The starting design is a 126-residue nanobody (VHH) set against a phage protein from Ounavirinae, whose sequence here may be a single domain. Its CDR2 and CDR3 loops gather around a target helix, while CDR1 reaches the end of the target chain. All structures and binding effects are evaluated in silico, so they are computed rather than measured.

Target sequence: MKDLIEKHERPIYLLYKPRKTLYYVSSTGIMIKQNDDLWVTGASYISTADGKVYARPYEMFNKENWEVLDRKQALEMIKKGEITL

Starting nanobody: QVQLVESGGGPVEAGGSLRLSCAASGRVSNDTLLAWFRQAPGKEREFLSVLVKVFQEISIADSVKGRFTMSRDPAKITVYLQMNGLKPEDTAVYYCAALSILNVDDSDKPSAVDDWGQGTQVTVSS

The two are predicted to dock like this:
Amino acid sequence: MKDLIEKHERPIYLLYKPRKTLYYVSSTGIMIKQNDDLWVTGASYISTADGKVYARPYEMFNKENWEVLDRKQALEMIKKGEITL
Amino acid sequence: QVQLVESGGGPVEAGGSLRLSCAASGRVSNDTLLAWFRQAPGKEREFLSVLVKVFQEISIADSVKGRFTMSRDPAKITVYLQMNGLKPEDTAVYYCAALSILNVDDSDKPSAVDDWGQGTQVTVSS
């Protein structure tokens, strides 16, 4: 998931498949402190439905639950009823 | 159906500014977009701007780009059209419109409108 997100042309959207929720990637390569004083890289993202801001390590994005979309793909999925607005 | 109420129109001198408001109510859903159009005497309705909330995007027609801006109140279902540098050729009835995201393309241009407001008259004198 790291390469898919970091190498993607902006704007970058994330689909969380279980809820069909869409997020806008606000920042990539952010540093996230772990419990053991280690730092890992991740992304910050914003819910398109309510504007809440989230962040997680890249390792916590799995391909089973998460998909990277561009704007055109996101619009197409909205039109098919595949994204909860 | 979406109920739309425009306000803020009226007479204004050339070079002046106006801010139009559109309050939406009724069956407004997350896929409902709000847009501005205008109709000058003897002309077809002209698209001015649309806000696409899911992408946080505002599209503005080239004819008014740089003079008109669109915004929304994040606390209300209300959109605004700020009109600066007004000219006599901006004289028109200005309409708020509700449309579905299903009726926009990749460039946010609407293909159909579901509901229209009653319109507010803007008259720009020289």

Numbering is sequential along each chain and follows no antibody scheme. In the binder's CDR1, Asn30 lies against target Leu85 and hydrogen-bonds to its backbone. In CDR2, Val54 touches target Thr48, Ile78 and Leu85, Phe55 sits among target Tyr13, Arg71, Ala74 and Leu75, and Glu57 forms a salt bridge with Arg71.

The binder's CDR3 follows the helix, with Ile101 on target Leu75 and Ile78 and Leu102 on Lys79. The backbones of binder Val104 and Asp106 hydrogen-bond to target Lys79 and Arg71, respectively. Asp106 also touches target Lys72, and binder Asp108 pairs with Arg71. Every mutation below is in the binder, and each variant is made from and compared with the baseline, the best design up to that point.

Is p.Ser29Gly + p.Ser107Ala an upgrade? Yes, a predicted upgrade, and both mutations enter the baseline. Neither position 29 in CDR1 nor position 107 in CDR3 makes steady contact with the target, before or after. The changes appear elsewhere: binder Asn30 moves its hydrogen bond from the backbone of target Leu85 to that of Ala49, the Phe55 backbone bonds to target Tyr13, and Val104 settles on target Leu75. Meanwhile, binder Val54 leaves target Ile78 and Ile101 leaves Leu75. The loops may be seating themselves differently, but neither mutation can be credited alone.

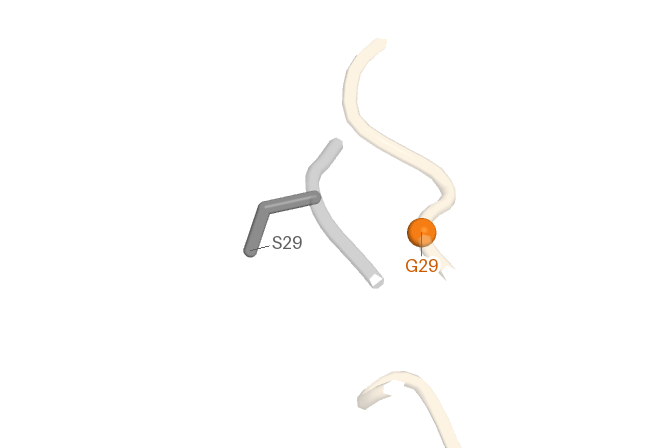
The p.Ser29Gly site has no target residue near enough to draw; in all close-ups, old side chains are gray, new ones orange and target residues blue. Dashes in these pictures mark polar contacts in a single prediction; the description keeps to bonds found in a majority of the models.

Is the p.Val54Thr + p.Gln56Leu variant expected to keep, gain or lose binding? It is likely to lose a great deal, and the baseline stands. In the baseline's CDR2, Val54 rests on target Thr48 and Leu85, and Gln56 on target Tyr24. The variant cannot be placed on the target with confidence, so its contacts are unknown. Threonine swaps a methyl group for a hydroxyl and leucine removes a polar amide, and either or both could be responsible.

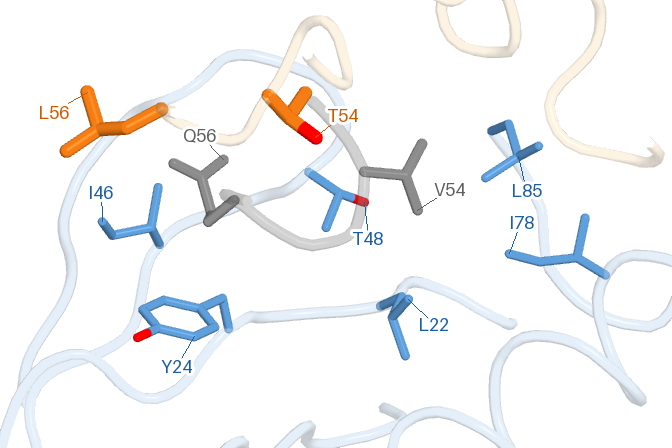
The p.Val54Thr + p.Gln56Leu variant is laid onto the earlier design's pose, near target Tyr24, Thr48 and Leu85.

Should p.Val54Ala + p.Phe55Ile bind worse than the baseline? Yes, far worse in the prediction, so it is dropped. Ala54 makes a backbone hydrogen bond to target Thr48 but lacks valine's packing against Thr48 and Leu85. Ile55 keeps the backbone bond to target Tyr13 and still touches Tyr13 and Leu75, but loses the ring's reach to Arg71, Ala74 and Ile78. A new salt bridge from binder Asp105 to target Lys79 does not compensate. Shrinking both side chains probably leaves this nonpolar surface poorly covered.

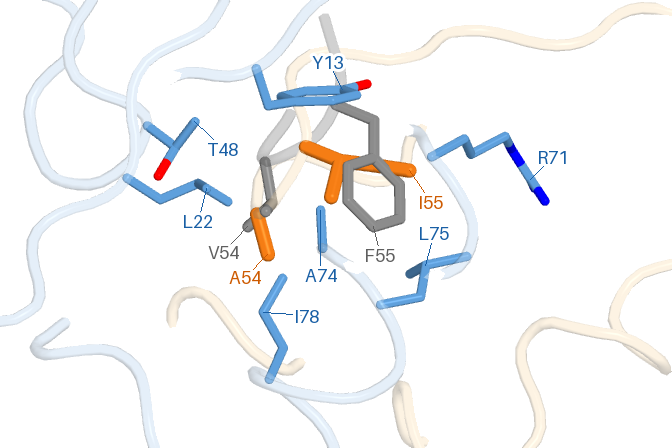
The p.Val54Ala + p.Phe55Ile sites are shown with target Tyr13, Thr48, Arg71, Ala74, Leu75 and Ile78.

Is the interaction with the target likely to be reinforced by p.Val54Trp? No, it is likely to be severely undermined, and valine stays. Where valine fits against target Thr48 and Leu85, tryptophan leaves the binder without a reliable modelled position. Its large, rigid ring system may simply not fit, which suggests that hydrophobicity alone is not enough here.

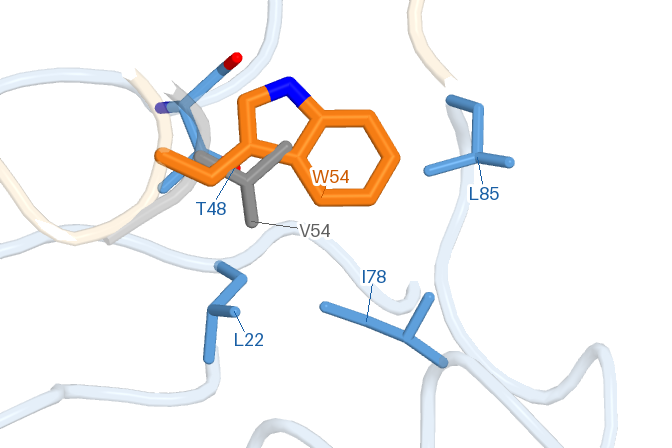
The p.Val54Trp site is shown with target Leu22, Thr48, Ile78 and Leu85.

What is the likely effect of p.Leu33Val? A predicted gain in binding, and Val33 is carried forward. Neither side chain at this CDR1 position touches the target consistently, so the contacts do not explain the result. A shorter, beta-branched residue might support the loops differently from within, but that is conjecture.

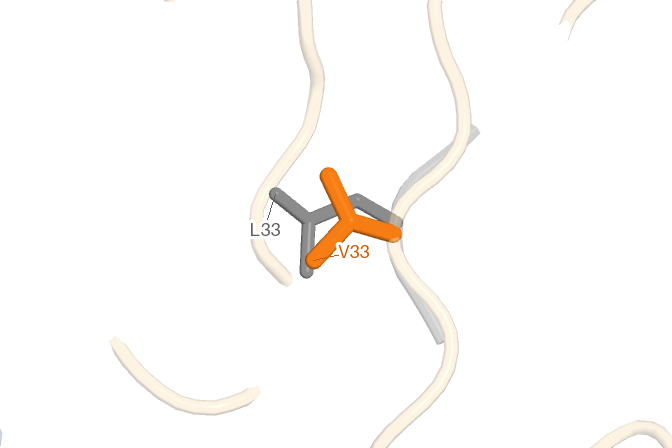
The p.Leu33Val site is shown, with no target residue close enough to include.

Does p.Ile101Ser favour or disfavour binding? It strongly disfavours predicted binding and is discarded. In CDR3, Ile101 lies against target Ile78, whereas serine only grazes Leu75 and Ile78. Binder Val54 also trades its contact with target Leu85 for one with Ile78. A small polar side chain seems a poor cover for this hydrophobic face of the helix.

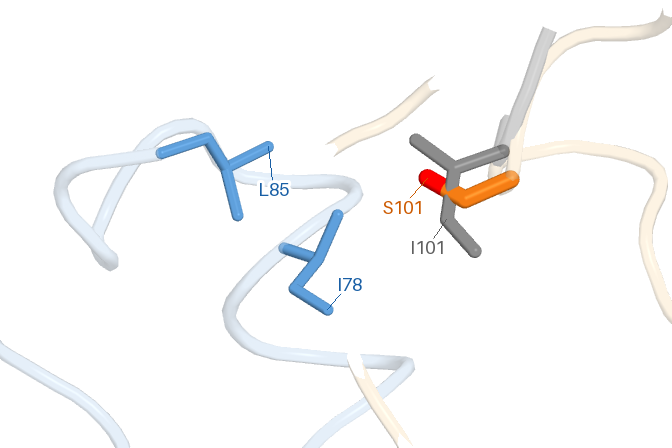
The p.Ile101Ser site appears beside target Ile78 and Leu85.

Is p.Asn30Gln an upgrade? No, it is predicted to be a large downgrade, and Asn30 remains. In this baseline, the CDR1 asparagine touches both Ala49 and Leu85 of the target. Glutamine stays against Ala49 and hydrogen-bonds to its backbone, but lets go of Leu85. The amide chemistry is the same, so the extra methylene may make the side chain too long to sit against both.

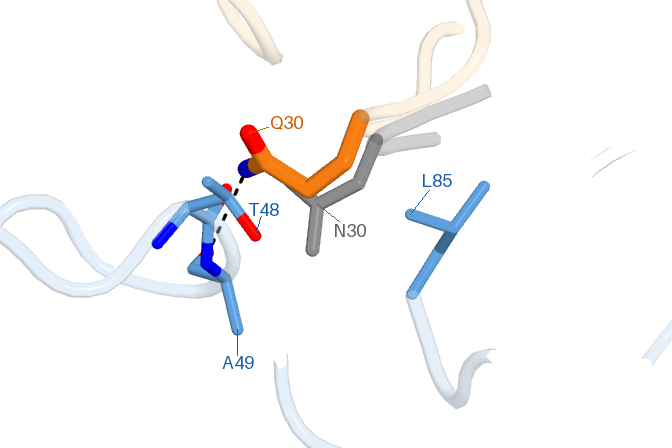
The p.Asn30Gln site is shown with target Thr48, Ala49 and Leu85.

Would p.Phe55Ile on its own be expected to keep, gain or lose binding? It is likely to lose heavily, and the baseline is unchanged. As before, isoleucine holds on to target Tyr13 and Leu75 but misses Arg71, Ala74 and Ile78. The surroundings shift too: binder Asn30 and Val54 leave target Leu85, which binder Asp31 now touches, Val54 meets target Ile78, and binder Asp105 switches its salt bridge from Arg71 to Lys79. This mutation is thus sufficient for a large predicted loss without p.Val54Ala. A flat ring apparently spans the space between strand and helix as a branched chain cannot.

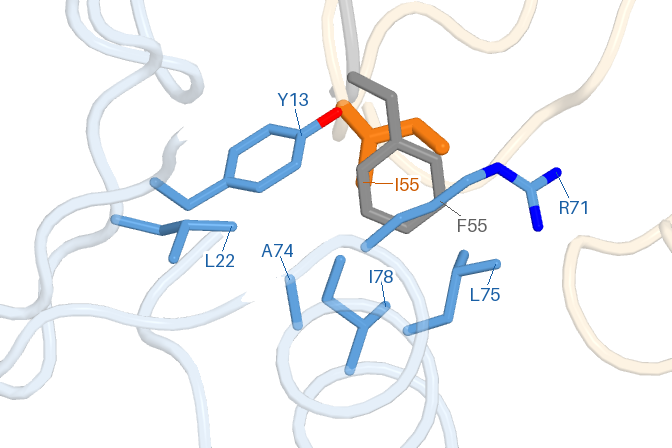
The p.Phe55Ile site is shown among target Tyr13, Arg71, Ala74, Leu75 and Ile78.

Should the p.Gln56His variant bind worse than the baseline? No, it is predicted to bind better, and it becomes the baseline. Both glutamine and histidine at this CDR2 position lie against target Tyr24, so the partner is the same. Histidine may offer the tyrosine a flatter, more rigid surface while remaining polar, though the contacts alone do not establish this.

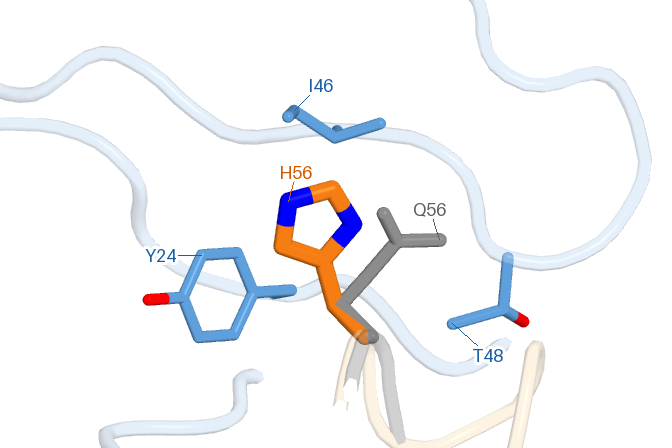
The p.Gln56His site is drawn with target Tyr24, Ile46 and Thr48.

Is p.Leu34Phe likely to reinforce the interaction? No, predicted binding is left about as it is, and leucine is retained. This CDR1 position has no lasting contact with the target in either form. The larger ring seems to be accommodated without offering the target anything new.

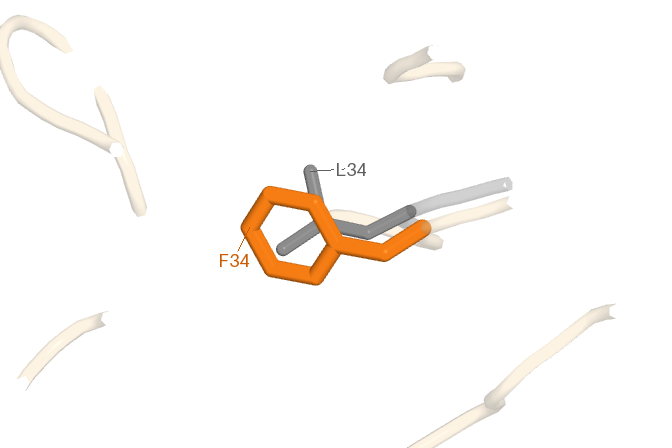
The p.Leu34Phe site is shown, with no target residue within drawing range.

What is the likely effect of p.Leu34Phe + p.Ser100Asn? No real change in predicted binding, so neither is adopted. Position 34 again stays clear of the target, and neither serine nor asparagine at CDR3 position 100 engages it steadily. Since p.Leu34Phe alone is also neutral, this polar swap appears tolerated, even right beside the sensitive binder Ile101.

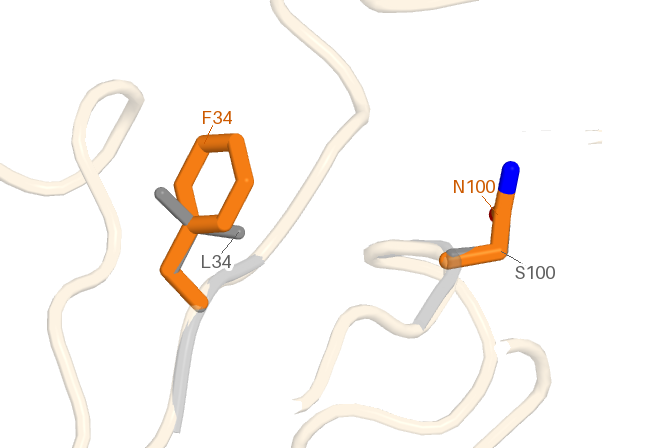
The p.Leu34Phe + p.Ser100Asn sites are shown, with no target residue near enough to appear.

Does p.Asp108Pro favour or disfavour binding? It sharply disfavours it in the prediction and is set aside. Although Asp108 pairs with target Arg71 in the starting design, it has no steady target contact in the current baseline, and neither does proline. Yet other CDR3 contacts vanish: Ile101 with target Ile78, Val104 with Leu75, and the Asp105 salt bridge with Arg71. Proline restricts the backbone and lacks an amide hydrogen, so it plausibly distorts the loop that presents those residues.

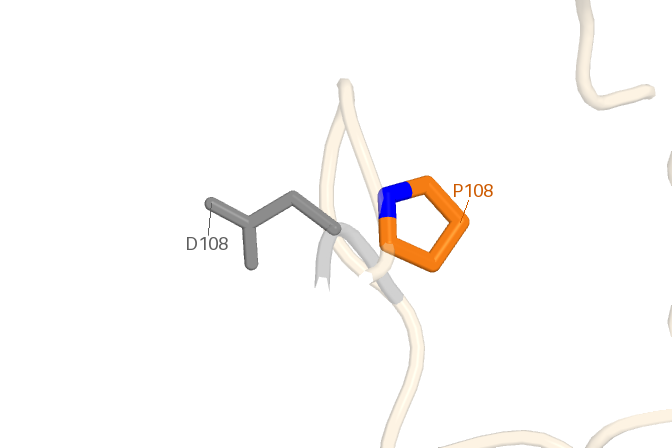
The p.Asp108Pro site is shown, with no target residue close enough to draw.

Is p.Ile101Asn an upgrade? No, a steep predicted downgrade, and Ile101 stays. Asparagine merely brushes target Leu75, Ile78 and Leu85, where isoleucine sits firmly on Ile78. Binder Val54 picks up a contact with Ile78, to no avail. Asparagine is closer to isoleucine in size than serine is, so the two results together suggest a need for nonpolar surface.

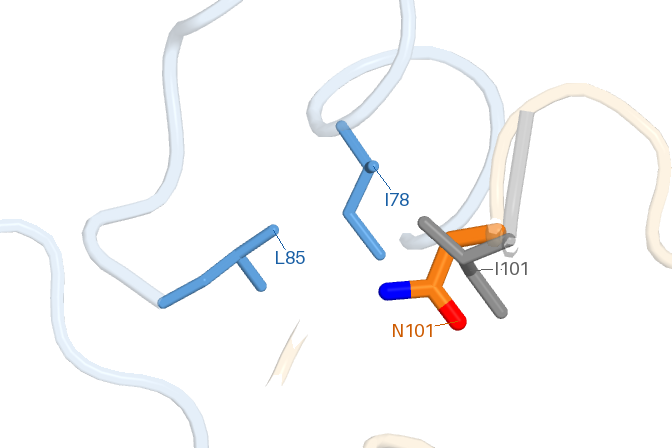
The p.Ile101Asn site is drawn next to target Ile78 and Leu85.

Is the p.Phe55Tyr variant expected to keep, gain or lose binding? It is expected to lose much of it, and phenylalanine is kept. Phe55 is surrounded by target Tyr13, Arg71, Ala74, Leu75 and Ile78, while the tyrosine variant yields no trustworthy arrangement of the complex. The only addition is a hydroxyl at the ring's tip, which may lack room or a hydrogen-bonding partner. Taken with the isoleucine result, this points to a site selective for both shape and polarity.

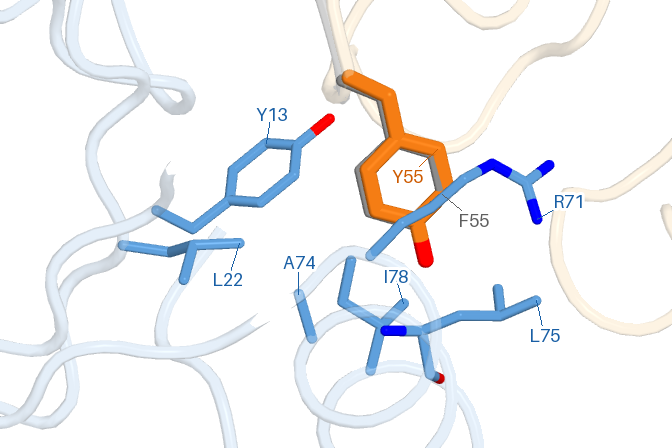
The p.Phe55Tyr site is shown with target Tyr13, Arg71, Ala74, Leu75 and Ile78.

Should p.Leu102Met bind worse than the baseline? No, it is predicted to bind about the same, and the baseline keeps leucine. Both CDR3 side chains rest on target Lys79, presumably along its hydrocarbon stem, which either could cover. Binder Asn30 gains packing and a hydrogen bond at target Ala49, without a clear overall benefit.

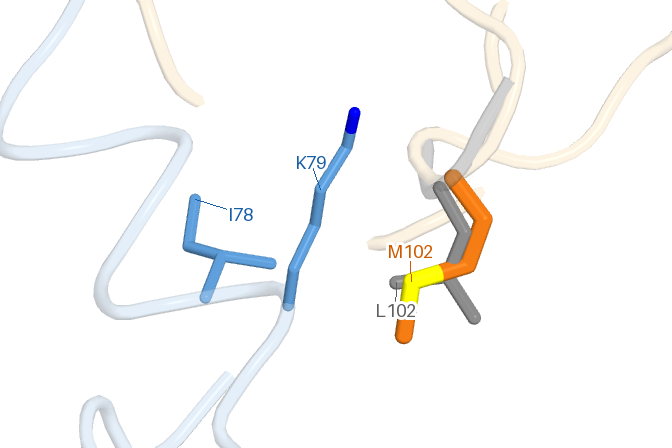
The p.Leu102Met site appears with target Ile78 and Lys79.

Is the interaction likely to be reinforced by p.Val54Asn? No, it is likely to be badly undermined, and the mutation goes no further. Valine in this baseline sits on target Leu85, whereas asparagine only skims Leu22, Thr48 and Leu85. A new hydrogen bond from binder Asn30 to the Leu85 backbone does not rescue the variant. Alongside the tryptophan result, this suggests that position 54 needs to be both compact and nonpolar.

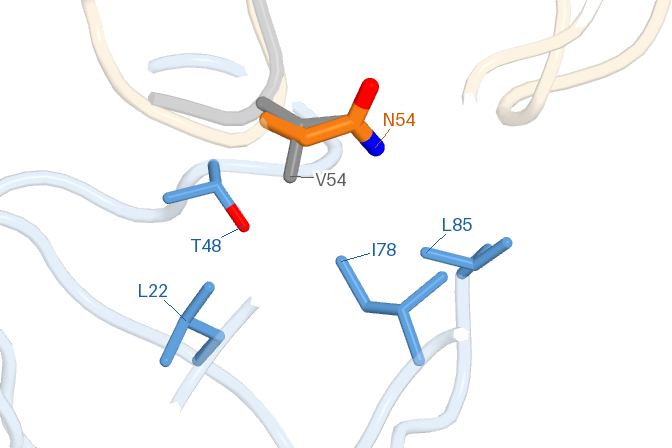
The p.Val54Asn site is shown among target Leu22, Thr48, Ile78 and Leu85.

What is the likely effect of p.Glu57Ser? A large loss in predicted binding, so Glu57 is retained. The CDR2 glutamate lies against target Arg71 and forms a salt bridge with it, while serine makes no steady target contact. Serine has neither the reach nor the negative charge, and losing both probably accounts for the result.

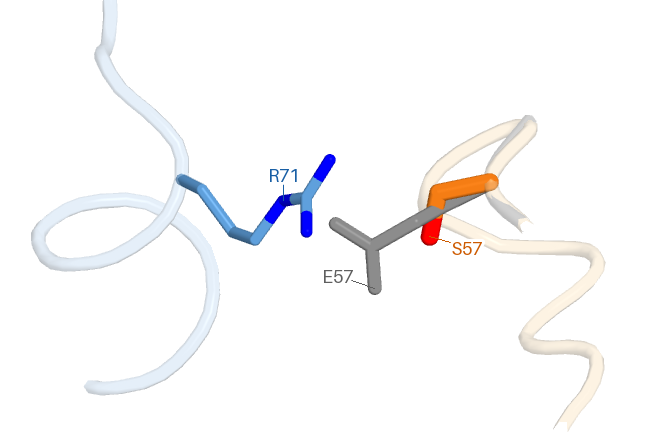
The p.Glu57Ser site is shown with target Arg71.

Does p.Phe55Ala + p.His56Arg favour or disfavour binding? It heavily disfavours predicted binding, and the baseline holds. The variant has no dependable modelled placement on the target. Alanine removes the ring that sits between target Tyr13 and the helix, and arginine puts a long, charged chain where histidine meets target Tyr24. The other results at position 55 make the missing ring a likely cause, but arginine's share cannot be separated.

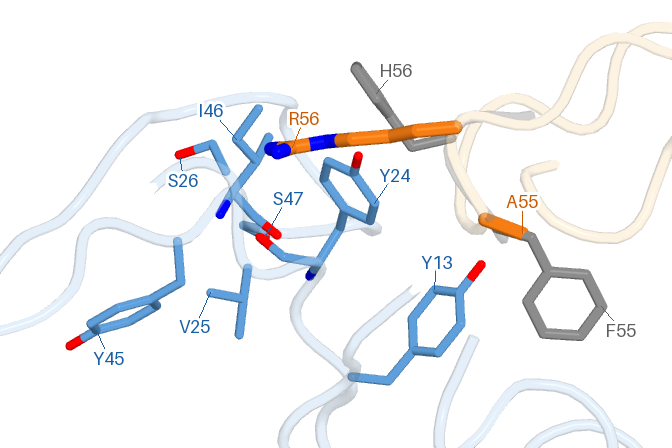
The p.Phe55Ala + p.His56Arg variant is laid onto the earlier design's pose, near target Tyr13, Tyr24, Tyr45 and Ile46.

The best design overall carries p.Ser29Gly + p.Leu33Val + p.Gln56His + p.Ser107Ala. It is predicted to bind far better than the starting design, with a confidently modelled interface.

Final nanobody: QVQLVESGGGPVEAGGSLRLSCAASGRVGNDTVLAWFRQAPGKEREFLSVLVKVFHEISIADSVKGRFTMSRDPAKITVYLQMNGLKPEDTAVYYCAALSILNVDDADKPSAVDDWGQGTQVTVSS

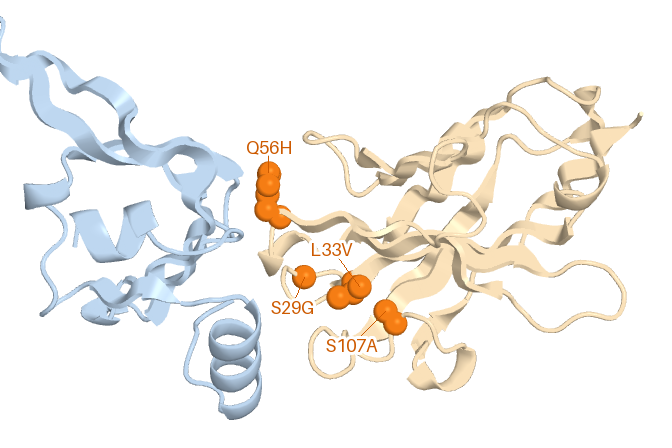
The final complex shows the target in pale blue, the binder in pale orange and side chains that differ from the start as orange spheres.

Against this target, the predictions favour an interface centred on binder Phe55, with its backbone bonded to target Tyr13 and its ring among Tyr13, Arg71, Ala74, Leu75 and Ile78. Beside it, they favour a compact nonpolar Val54 and a short amide, Asn30, at target Leu85, and histidine over glutamine at binder position 56 against target Tyr24. Target Arg71 is met by acidic side chains, binder Glu57 and Asp105, although only Glu57 is tested directly. Along the target helix, CDR3 supplies hydrophobic cover: Ile101 on Ile78, Val104 on Leu75, and leucine or methionine at position 102 on Lys79.

Away from direct contact, the predictions favour binder Val33 and the pairing of Gly29 with Ala107. They argue against replacing Phe55, even with tyrosine, against bulk or polarity at position 54, and against polar residues at 101. Lengthening Asn30, removing the acid at 57 and putting proline at 108 are also best avoided.